The binder covered a patch of a type II toxin-antitoxin system PemK/MazF family toxin from Actinomycetota, made up of several strands, a short helical turn and the loops around them. Its center is largely hydrophobic, with basic side chains and exposed backbone along the edges. Every structure and every change in binding described here came from a computational model, and none was measured in the lab.

Target sequence: MARRPSRRRASRRDRARPLGRALGGPLTLGIHRGDLWWADVPGDKRRPVLVLTRERFIPRLTAVLVAPVTTTVRGIPTEVRMGPADGMPQPCAANFDNMFTLASGRFAQRITALPSTRLEDVCEAYRFAAEC

Starting binder, a 74-residue minibinder: QETVTVELKNGARWTFSPELIEEFFDFAKNASIEFFKDMKENAEKELPYASEKQKKVAEKLIKELEEKIKELSQ

In silico complex, binder last:
Amino acid sequence: MARRPSRRRASRRDRARPLGRALGGPLTLGIHRGDLWWADVPGDKRRPVLVLTRERFIPRLTAVLVAPVTTTVRGIPTEVRMGPADGMPQPCAANFDNMFTLASGRFAQRITALPSTRLEDVCEAYRFAAEC
Amino acid sequence: QETVTVELKNGARWTFSPELIEEFFDFAKNASIEFFKDMKENAEKELPYASEKQKKVAEKLIKELEEKIKELSQ
Repeated sequence: MARRPSRRRASRRDRARPLGRALGGPLTLGIHRGDLWWADVPGDKRRPVLVLTRERFIPRLTAVLVAPVTTTVRGIPTEVRMGPADGMPQPCAANFDNMFTLASGRFAQRITALPSTRLEDVCEAYRFAAEC
Repeated sequence: QETVTVELKNGARWTFSPELIEEFFDFAKNASIEFFKDMKENAEKELPYASEKQKKVAEKLIKELEEKIKELSQ
């Protein structure tokens, strides 16, 4: 029995407001929670990042919370491990011990969206990293 | 700049600009031959529907995938 959380009433719910557009500046980028993007990370090389910020607030922000993705996998609870089943070319992990905010102008190119079935894993890794 | 989106068998999508192809292969250096074959097959399916600018990006991607697949087949 697959009891769905049913949080999603995906209707006319995209509540983007004109003022949010002015503040967020990212309306043209199409950044969404659960996306993987190539990003120009300050002090690092260009690498994939996983977008964490709650979907409704992304248009209102000039920077969003991300976790960097690397091919070093430690197997610890603060990682979201990914691989070919998620569309990544090899084993890799989003590292929630290294979460940071990234300015919207640093998002270079969208890669893919993490499957929605993986979003609970994202929340668990976040809770572990923040001890919630 | 023009981009190409390739959808893999499992529904995941990869979007490439010309600059990101090299970075992709660096990230994917330990990917399986099956992953590269999946991407190549699906990139080829998109060629007939691509614009001329998109064809250039797709053909560059396909050529590099072919080289990787050949390397891994040895």

At the start, W14 on the binder's second strand lay against target W38, M88, P89 and I111, and hydrogen-bonded to the backbone of G87. The binder's first helix placed L20, E23 and F27 around target W38, while its second helix brought F35 onto target M88 and P89. Each round made replacements in the best design so far and was compared with that design.

## Round 1: A12M/R13I

Here's what A12M/R13I did to this binder: it lowered predicted affinity sharply. On the second strand, A12 had only grazed target D86, G87 and T112, whereas methionine lay against them and M88. I13 kept arginine's backbone hydrogen bond to target T112. However, the binder shifted and its F24 left target P89. The added bulk may have disturbed the fit, though neither replacement was tested alone.

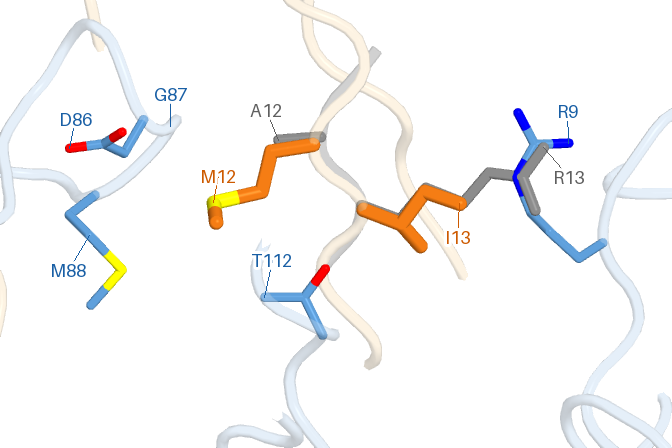
A12M/R13I near target D86, G87, M88 and T112, with the old binder laid onto the new pose, old side chains in gray, new ones in orange and target residues in blue. Throughout, dashed lines are the polar contacts of just the one model drawn; only those that persist from model to model count as bonds in the text.

## Round 2: W14F/L20I/F35R

W14F/L20I/F35R greatly weakened predicted binding. The model could not place this binder reliably, so there were no new contacts to read. Phenylalanine lacks the ring NH that tryptophan can offer to target G87, and arginine put a charge where F35 had covered target M88 and P89. Either could have hurt, and the change at L20, beside target W38 and Q109, could not be separated from them.

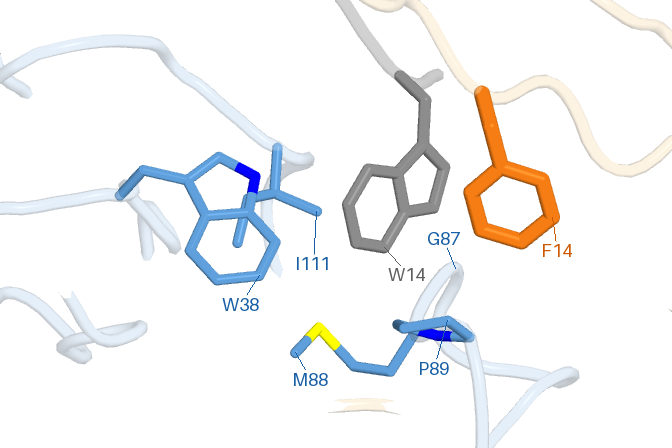
W14F with target W38, G87, M88, P89 and I111.

## Round 3: L20I/E23Y/E46Q

With L20I/E23Y/E46Q, binding held about steady, per the model, and the starting design stayed. I20 touched target W38 and Q109 as leucine had. Y23 still lay against target W38 and R46 but gave up the salt bridge to R46. New hydrogen bonds from binder T15 and S17 to target Q109 may have offset that. The binder's own position 46, in its second helix, made no lasting contact either way.

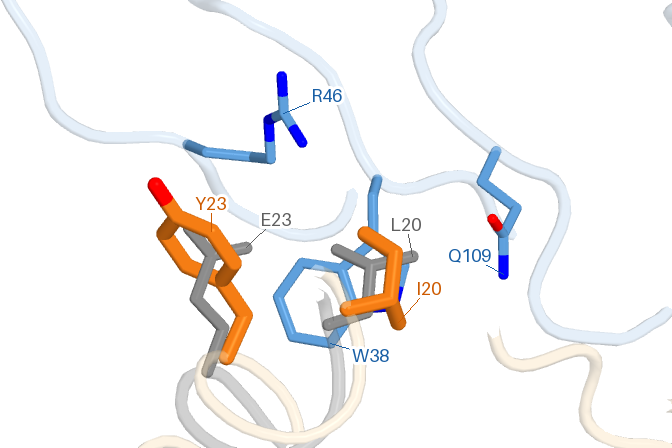
L20I/E23Y with target W38, R46 and Q109.

## Round 4: F27I/A31L/S32L

For F27I/A31L/S32L, predicted binding went steeply downward, and no dependable complex emerged. F27 had filled a mostly nonpolar site lined by target W38, P48, V69, T71, M88, P89 and C92, which isoleucine probably could not span. The two leucines also added bulk to a binder loop running close to target P89, so the cause may have been shared.

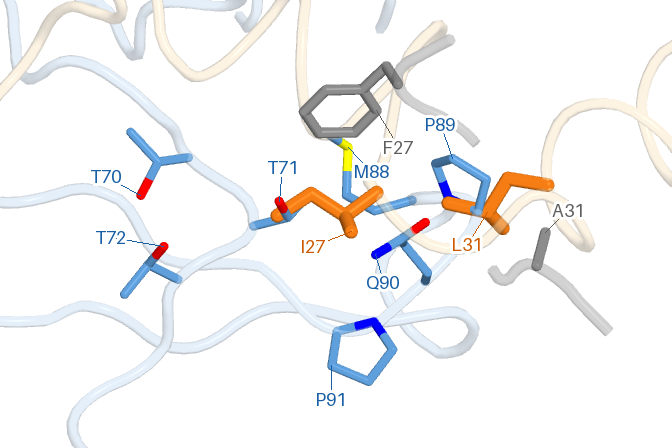
F27I/A31L laid onto the earlier design's pose, near target T71, M88, P89 and Q90.

## Round 5: L20V/E23D

Here's what L20V/E23D did: it raised predicted affinity, and this became the best design so far. Both first-helix side chains got shorter yet kept their partners. V20 met target W38 and Q109, and D23 met W38 and R46 with the salt bridge intact. Binder S17 also settled against target Q109. The shorter pair may have let the helix sit more snugly, but the credit belongs to the two together.

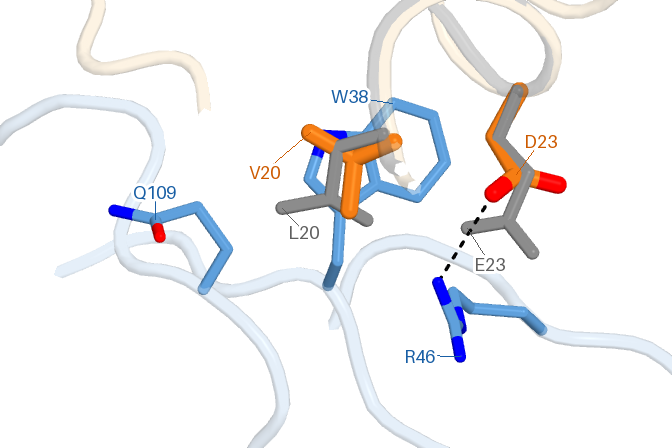
L20V/E23D with target W38, R46 and Q109, the old binder laid onto the new pose.

## Round 6: Y49S

Y49S left predicted binding essentially unchanged and was not kept. Neither tyrosine nor serine at this second-helix position held a stable contact with the target, which probably explains why removing a whole ring mattered so little.

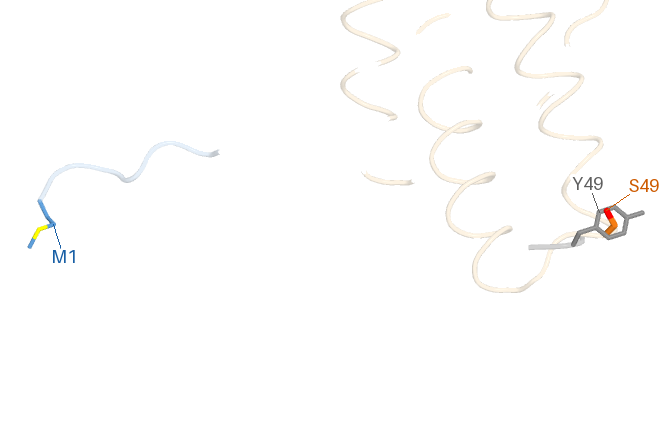
Y49S with target M1.

## Round 7: R13K/F35R

With R13K/F35R, binding dropped a long way, per the model. K13 preserved the backbone hydrogen bond to target T112. R35 touched target P84 and P89 but lost phenylalanine's contact with M88, and a charged group is a poor cover for that nonpolar surface. Binder K29 also ended up near the like charge of target K45, and S17 no longer rested against Q109. Any of these could have contributed.

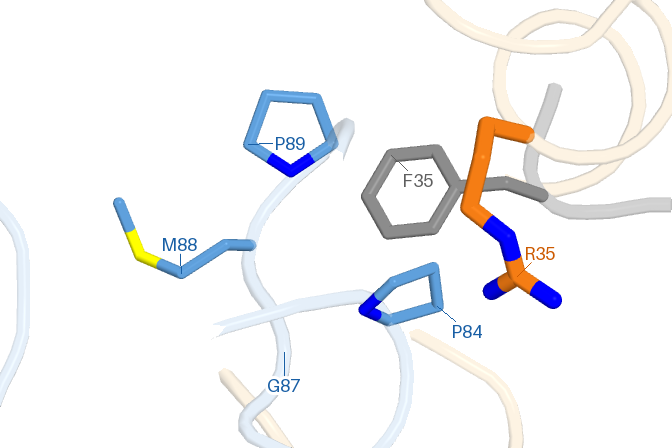
F35R with target P84, G87, M88 and P89.

## Round 8: A12G/R13S/A31E

The predicted direction for A12G/R13S/A31E was strongly downward, with no trustworthy placement of the binder. Glycine and serine may have loosened the strand that ran past target G87 and bonded to T112. Glutamate, meanwhile, put a charge where the small A31 had sat against target P89. Without a structure, both explanations remained guesses.

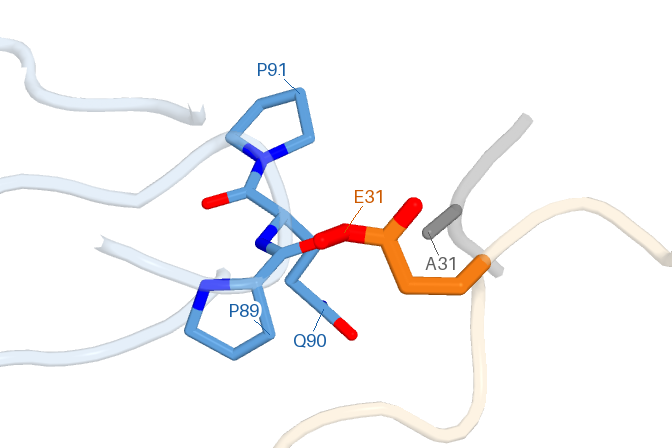
A31E with target P89, Q90 and P91.

## Round 9: R13M/D23E/F35I

R13M/D23E/F35I cut this binder's predicted affinity severely. M13 only brushed target I111 and T112, and the backbone hydrogen bond was gone. E23 stayed against target W38 and R46 without the salt bridge, while I35 touched P84 and P89 but left M88. Binder W14 gained contact with target G87, but S17 slipped off Q109. With losses at all three replaced positions, none could be singled out.

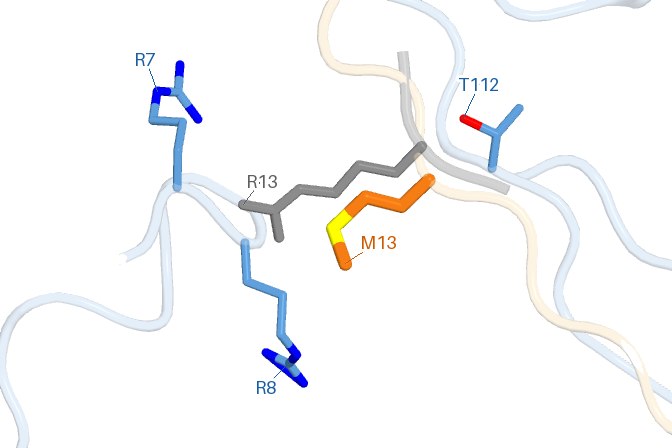
R13M with target R7, R8 and T112.

## Round 10: S17N/A28K

S17N/A28K weakened modelled binding by a wide margin and left the binder's position uncertain. S17, in the loop before the first helix, had touched and hydrogen-bonded to target Q109, and A28 had sat against target P89. Both are small residues at close quarters, so longer side chains may simply not have fitted.

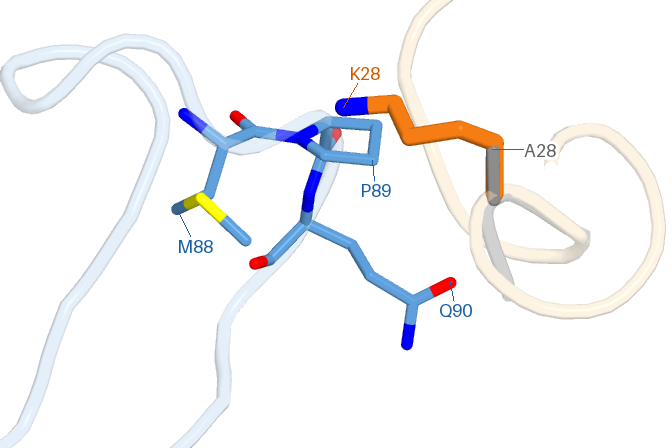
A28K laid onto the earlier design's pose, with target M88, P89 and Q90.

## Round 11: F27V

With F27V alone, binding fell heavily, per the model, which again found no convincing complex. This isolated a position changed in round 4. Valine is hydrophobic but far smaller than phenylalanine, and probably left much of the site between target W38, V69, P89 and C92 empty. Both results suggest that this site needs size and shape as well as nonpolar character.

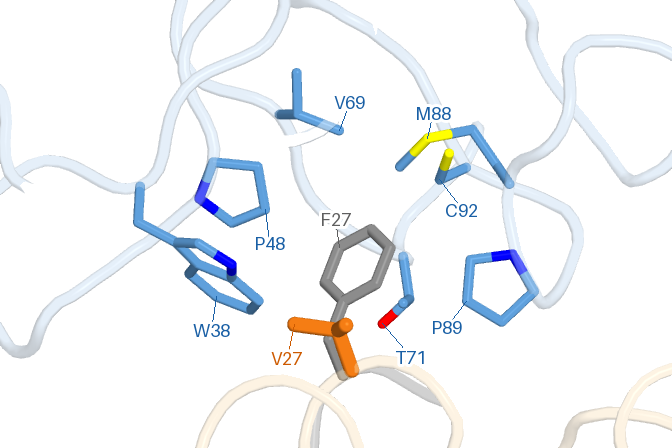
F27V with target W38, P48, V69, T71, M88, P89 and C92.

## Round 12: L8I/F16I/D23E

For L8I/F16I/D23E, the predicted trend was downward. On the binder's strands, I8 made firmer contact with target G87 than leucine had, and I16 grazed Q109 where phenylalanine had made no regular contact. E23 again lacked the salt bridge to target R46, and binder S17 and F35 lost their close contacts with Q109 and M88, respectively. Glutamate had formed that bridge in the starting design, so its reach may depend on the neighboring residues.

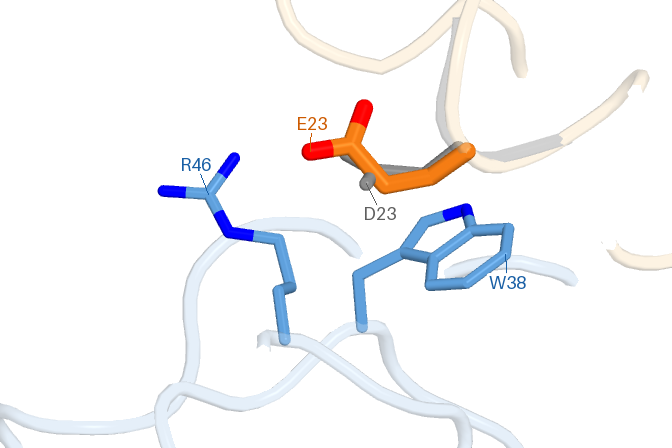
D23E with target W38 and R46.

## Round 13: W14Y/E19M/V20F

Here's what W14Y/E19M/V20F did: it lowered predicted affinity. Y14 kept a hydrogen bond to the target G87 backbone and touched I111 and T112, but no longer covered M88 and P89. F20 spread beyond target W38 and Q109 to R46 and A108, while M19, like glutamate, only skimmed R46. Binder D23 stopped resting against R46, and D26 lost a salt bridge to target K45. The ring at 20 may have crowded the helix, and tyrosine may have been too narrow to stand in for tryptophan.

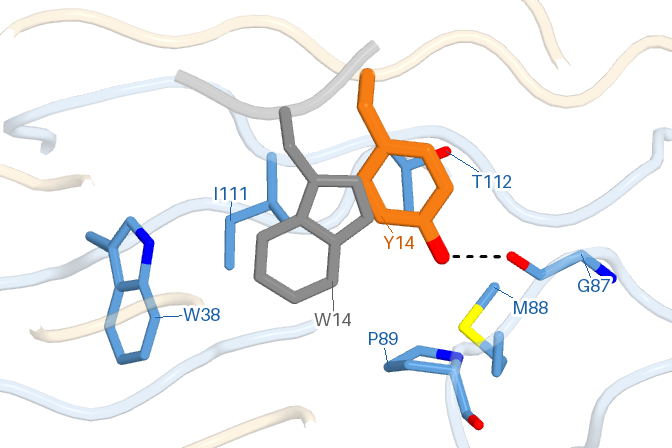
W14Y with target W38, G87, M88, P89, I111 and T112.

## Round 14: T5S/F35D

T5S/F35D weakened predicted binding. Position 5, on the first strand, had no persistent target contact before or after. D35 hardly reached target P89 and left M88 altogether, making the loss of that nonpolar cover the likelier cause. New contacts from binder A12 to target G87 and from W14 to T112 did not make up the difference.

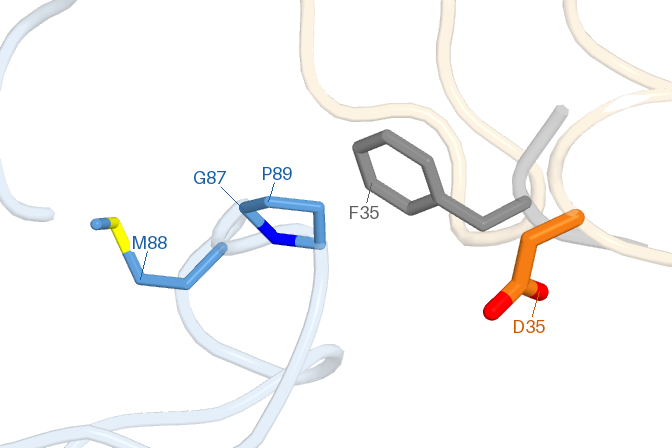
F35D with target G87, M88 and P89.

## Round 15: D23L

With D23L, binding dropped, per the model. Leucine still touched target W38 and R46 but could not form a salt bridge. Binder T15 also traded its backbone pairing with target I111 for a hydrogen bond to Q109, and S17 lost its close fit there. This single replacement suggests that aspartate helped seat the binder, although the tyrosine in round 3 showed that some designs could tolerate losing the charge.

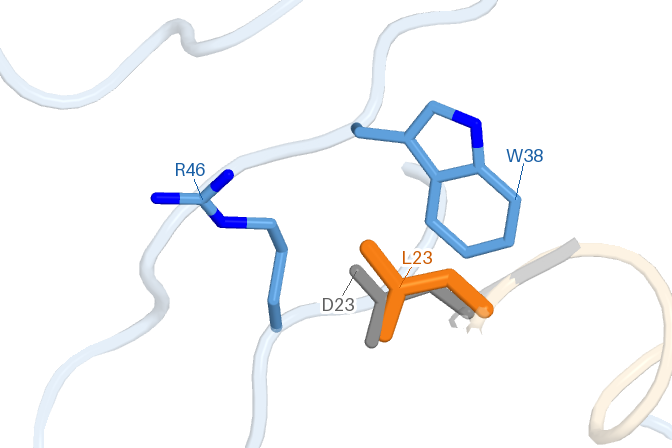
D23L with target W38 and R46.

## Round 16: R13N

The predicted direction for R13N was upward, and it became the best design so far. Asparagine kept the backbone hydrogen bond to target T112 and added another to the same residue, while neighboring binder W14 regained contact with target W38. A short amide seems well placed to bond at this strand edge, something not seen with arginine, lysine, isoleucine or methionine.

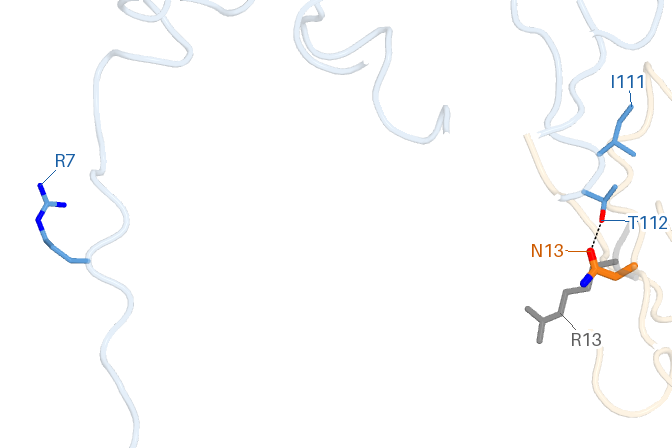
R13N with target R7, I111 and T112.

## Round 17: A12K/F35W/E64K

A12K/F35W/E64K raised predicted affinity, and all three replacements were carried forward. K12 lay against target D86 and G87, which alanine had only brushed, though it formed no salt bridge. W35 gave up phenylalanine's contact with G87 but still covered M88 and P89, and added a hydrogen bond to the M88 backbone. Position 64, in the third helix, stayed clear of the target. The binder shifted and F24 left target P89, as in round 1, so that loss need not be costly. The gain plausibly came from K12, W35 or both.

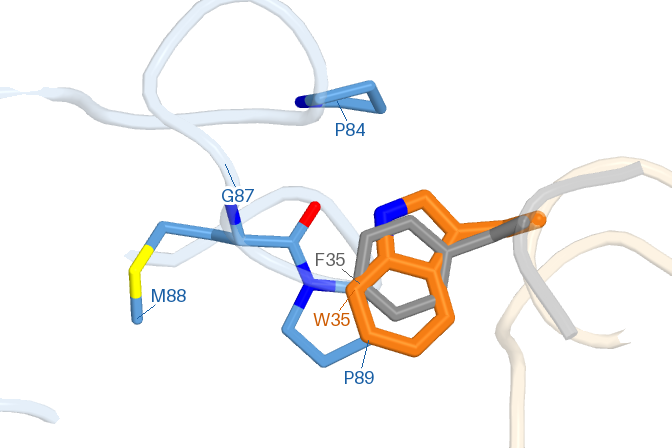
F35W with target P84, G87, M88 and P89.

## Round 18: E7Q/N30D/K68R

E7Q/N30D/K68R left predicted binding about where it was and was not adopted. Binder positions 7 and 68 made no lasting target contact with either side chain. Loop residue 30 bonded to target Q90 through its backbone, which aspartate could do just as asparagine had.

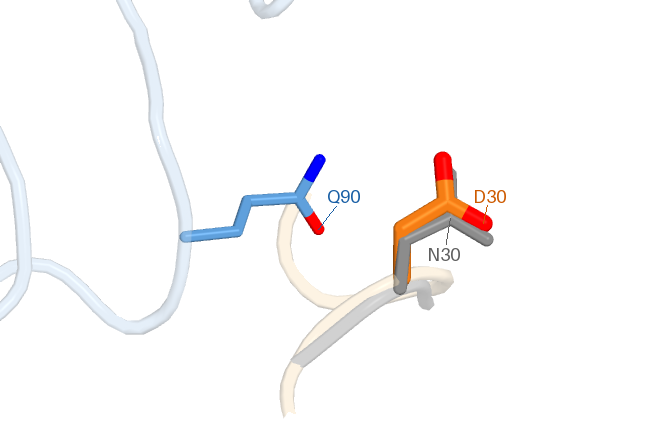
N30D with target Q90.

## Round 19: T5V/E19D

With T5V/E19D, binding held roughly steady, per the model, so the best design so far stayed. V5 only grazed target M1, where threonine had made no regular contact. At the start of the first helix, D19 formed a salt bridge to target R46 in place of E19's backbone hydrogen bond, apparently an even trade.

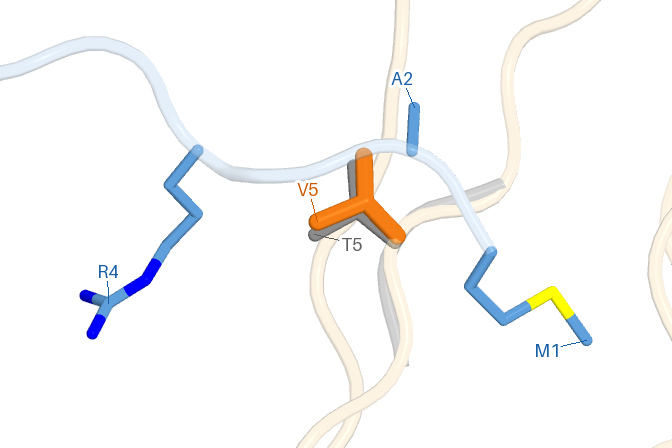
T5V with target M1, A2 and R4.

## What the predictions favor

The best design overall came from round 17. It carried A12K/R13N/L20V/E23D/F35W/E64K and had a confidently modelled interface, with predicted binding far better than at the start.

Final sequence: QETVTVELKNGKNWTFSPEVIEDFFDFAKNASIEWFKDMKENAEKELPYASEKQKKVAEKLIKKLEEKIKELSQ

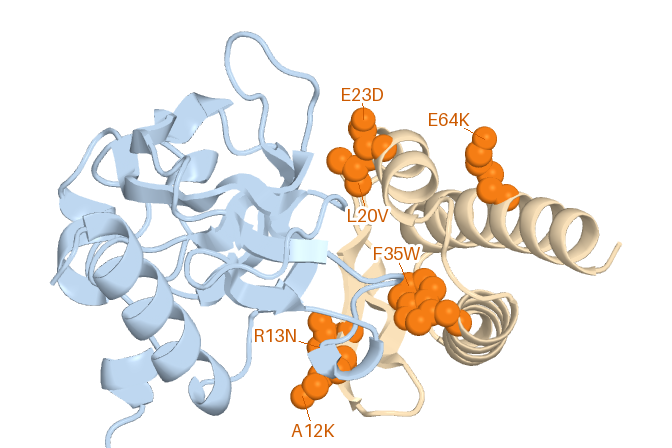
The whole final complex, with the target in pale blue, the binder in pale orange and side chains that differ from the start as orange spheres.

The predictions favor large aromatic residues over the target's nonpolar center. Binder F27 filled the site among target W38, P48, V69, T71, P89 and C92, and had the clearest support as an anchor. Tryptophans at 14 and 35 each covered target M88 and P89 while bonding to the nearby backbone, though these positions were only varied alongside others.

Around that center, the predictions favor short side chains: asparagine at 13 for target T112, valine at 20 against W38 and Q109, and aspartate at 23 for R46. The best design also had D26 paired with target K45, K12 along D86 and G87, and backbone bonds from T15 to I111 and from K29 and N30 to Q90.

The model argues most directly against shrinking F27 or putting leucine at 23. Designs with a charge at 35, a smaller ring at 14, or larger residues at 17, 28 and 31 also fared worse, always in combination with other replacements. Changes away from the interface offered no clear predicted benefit of their own.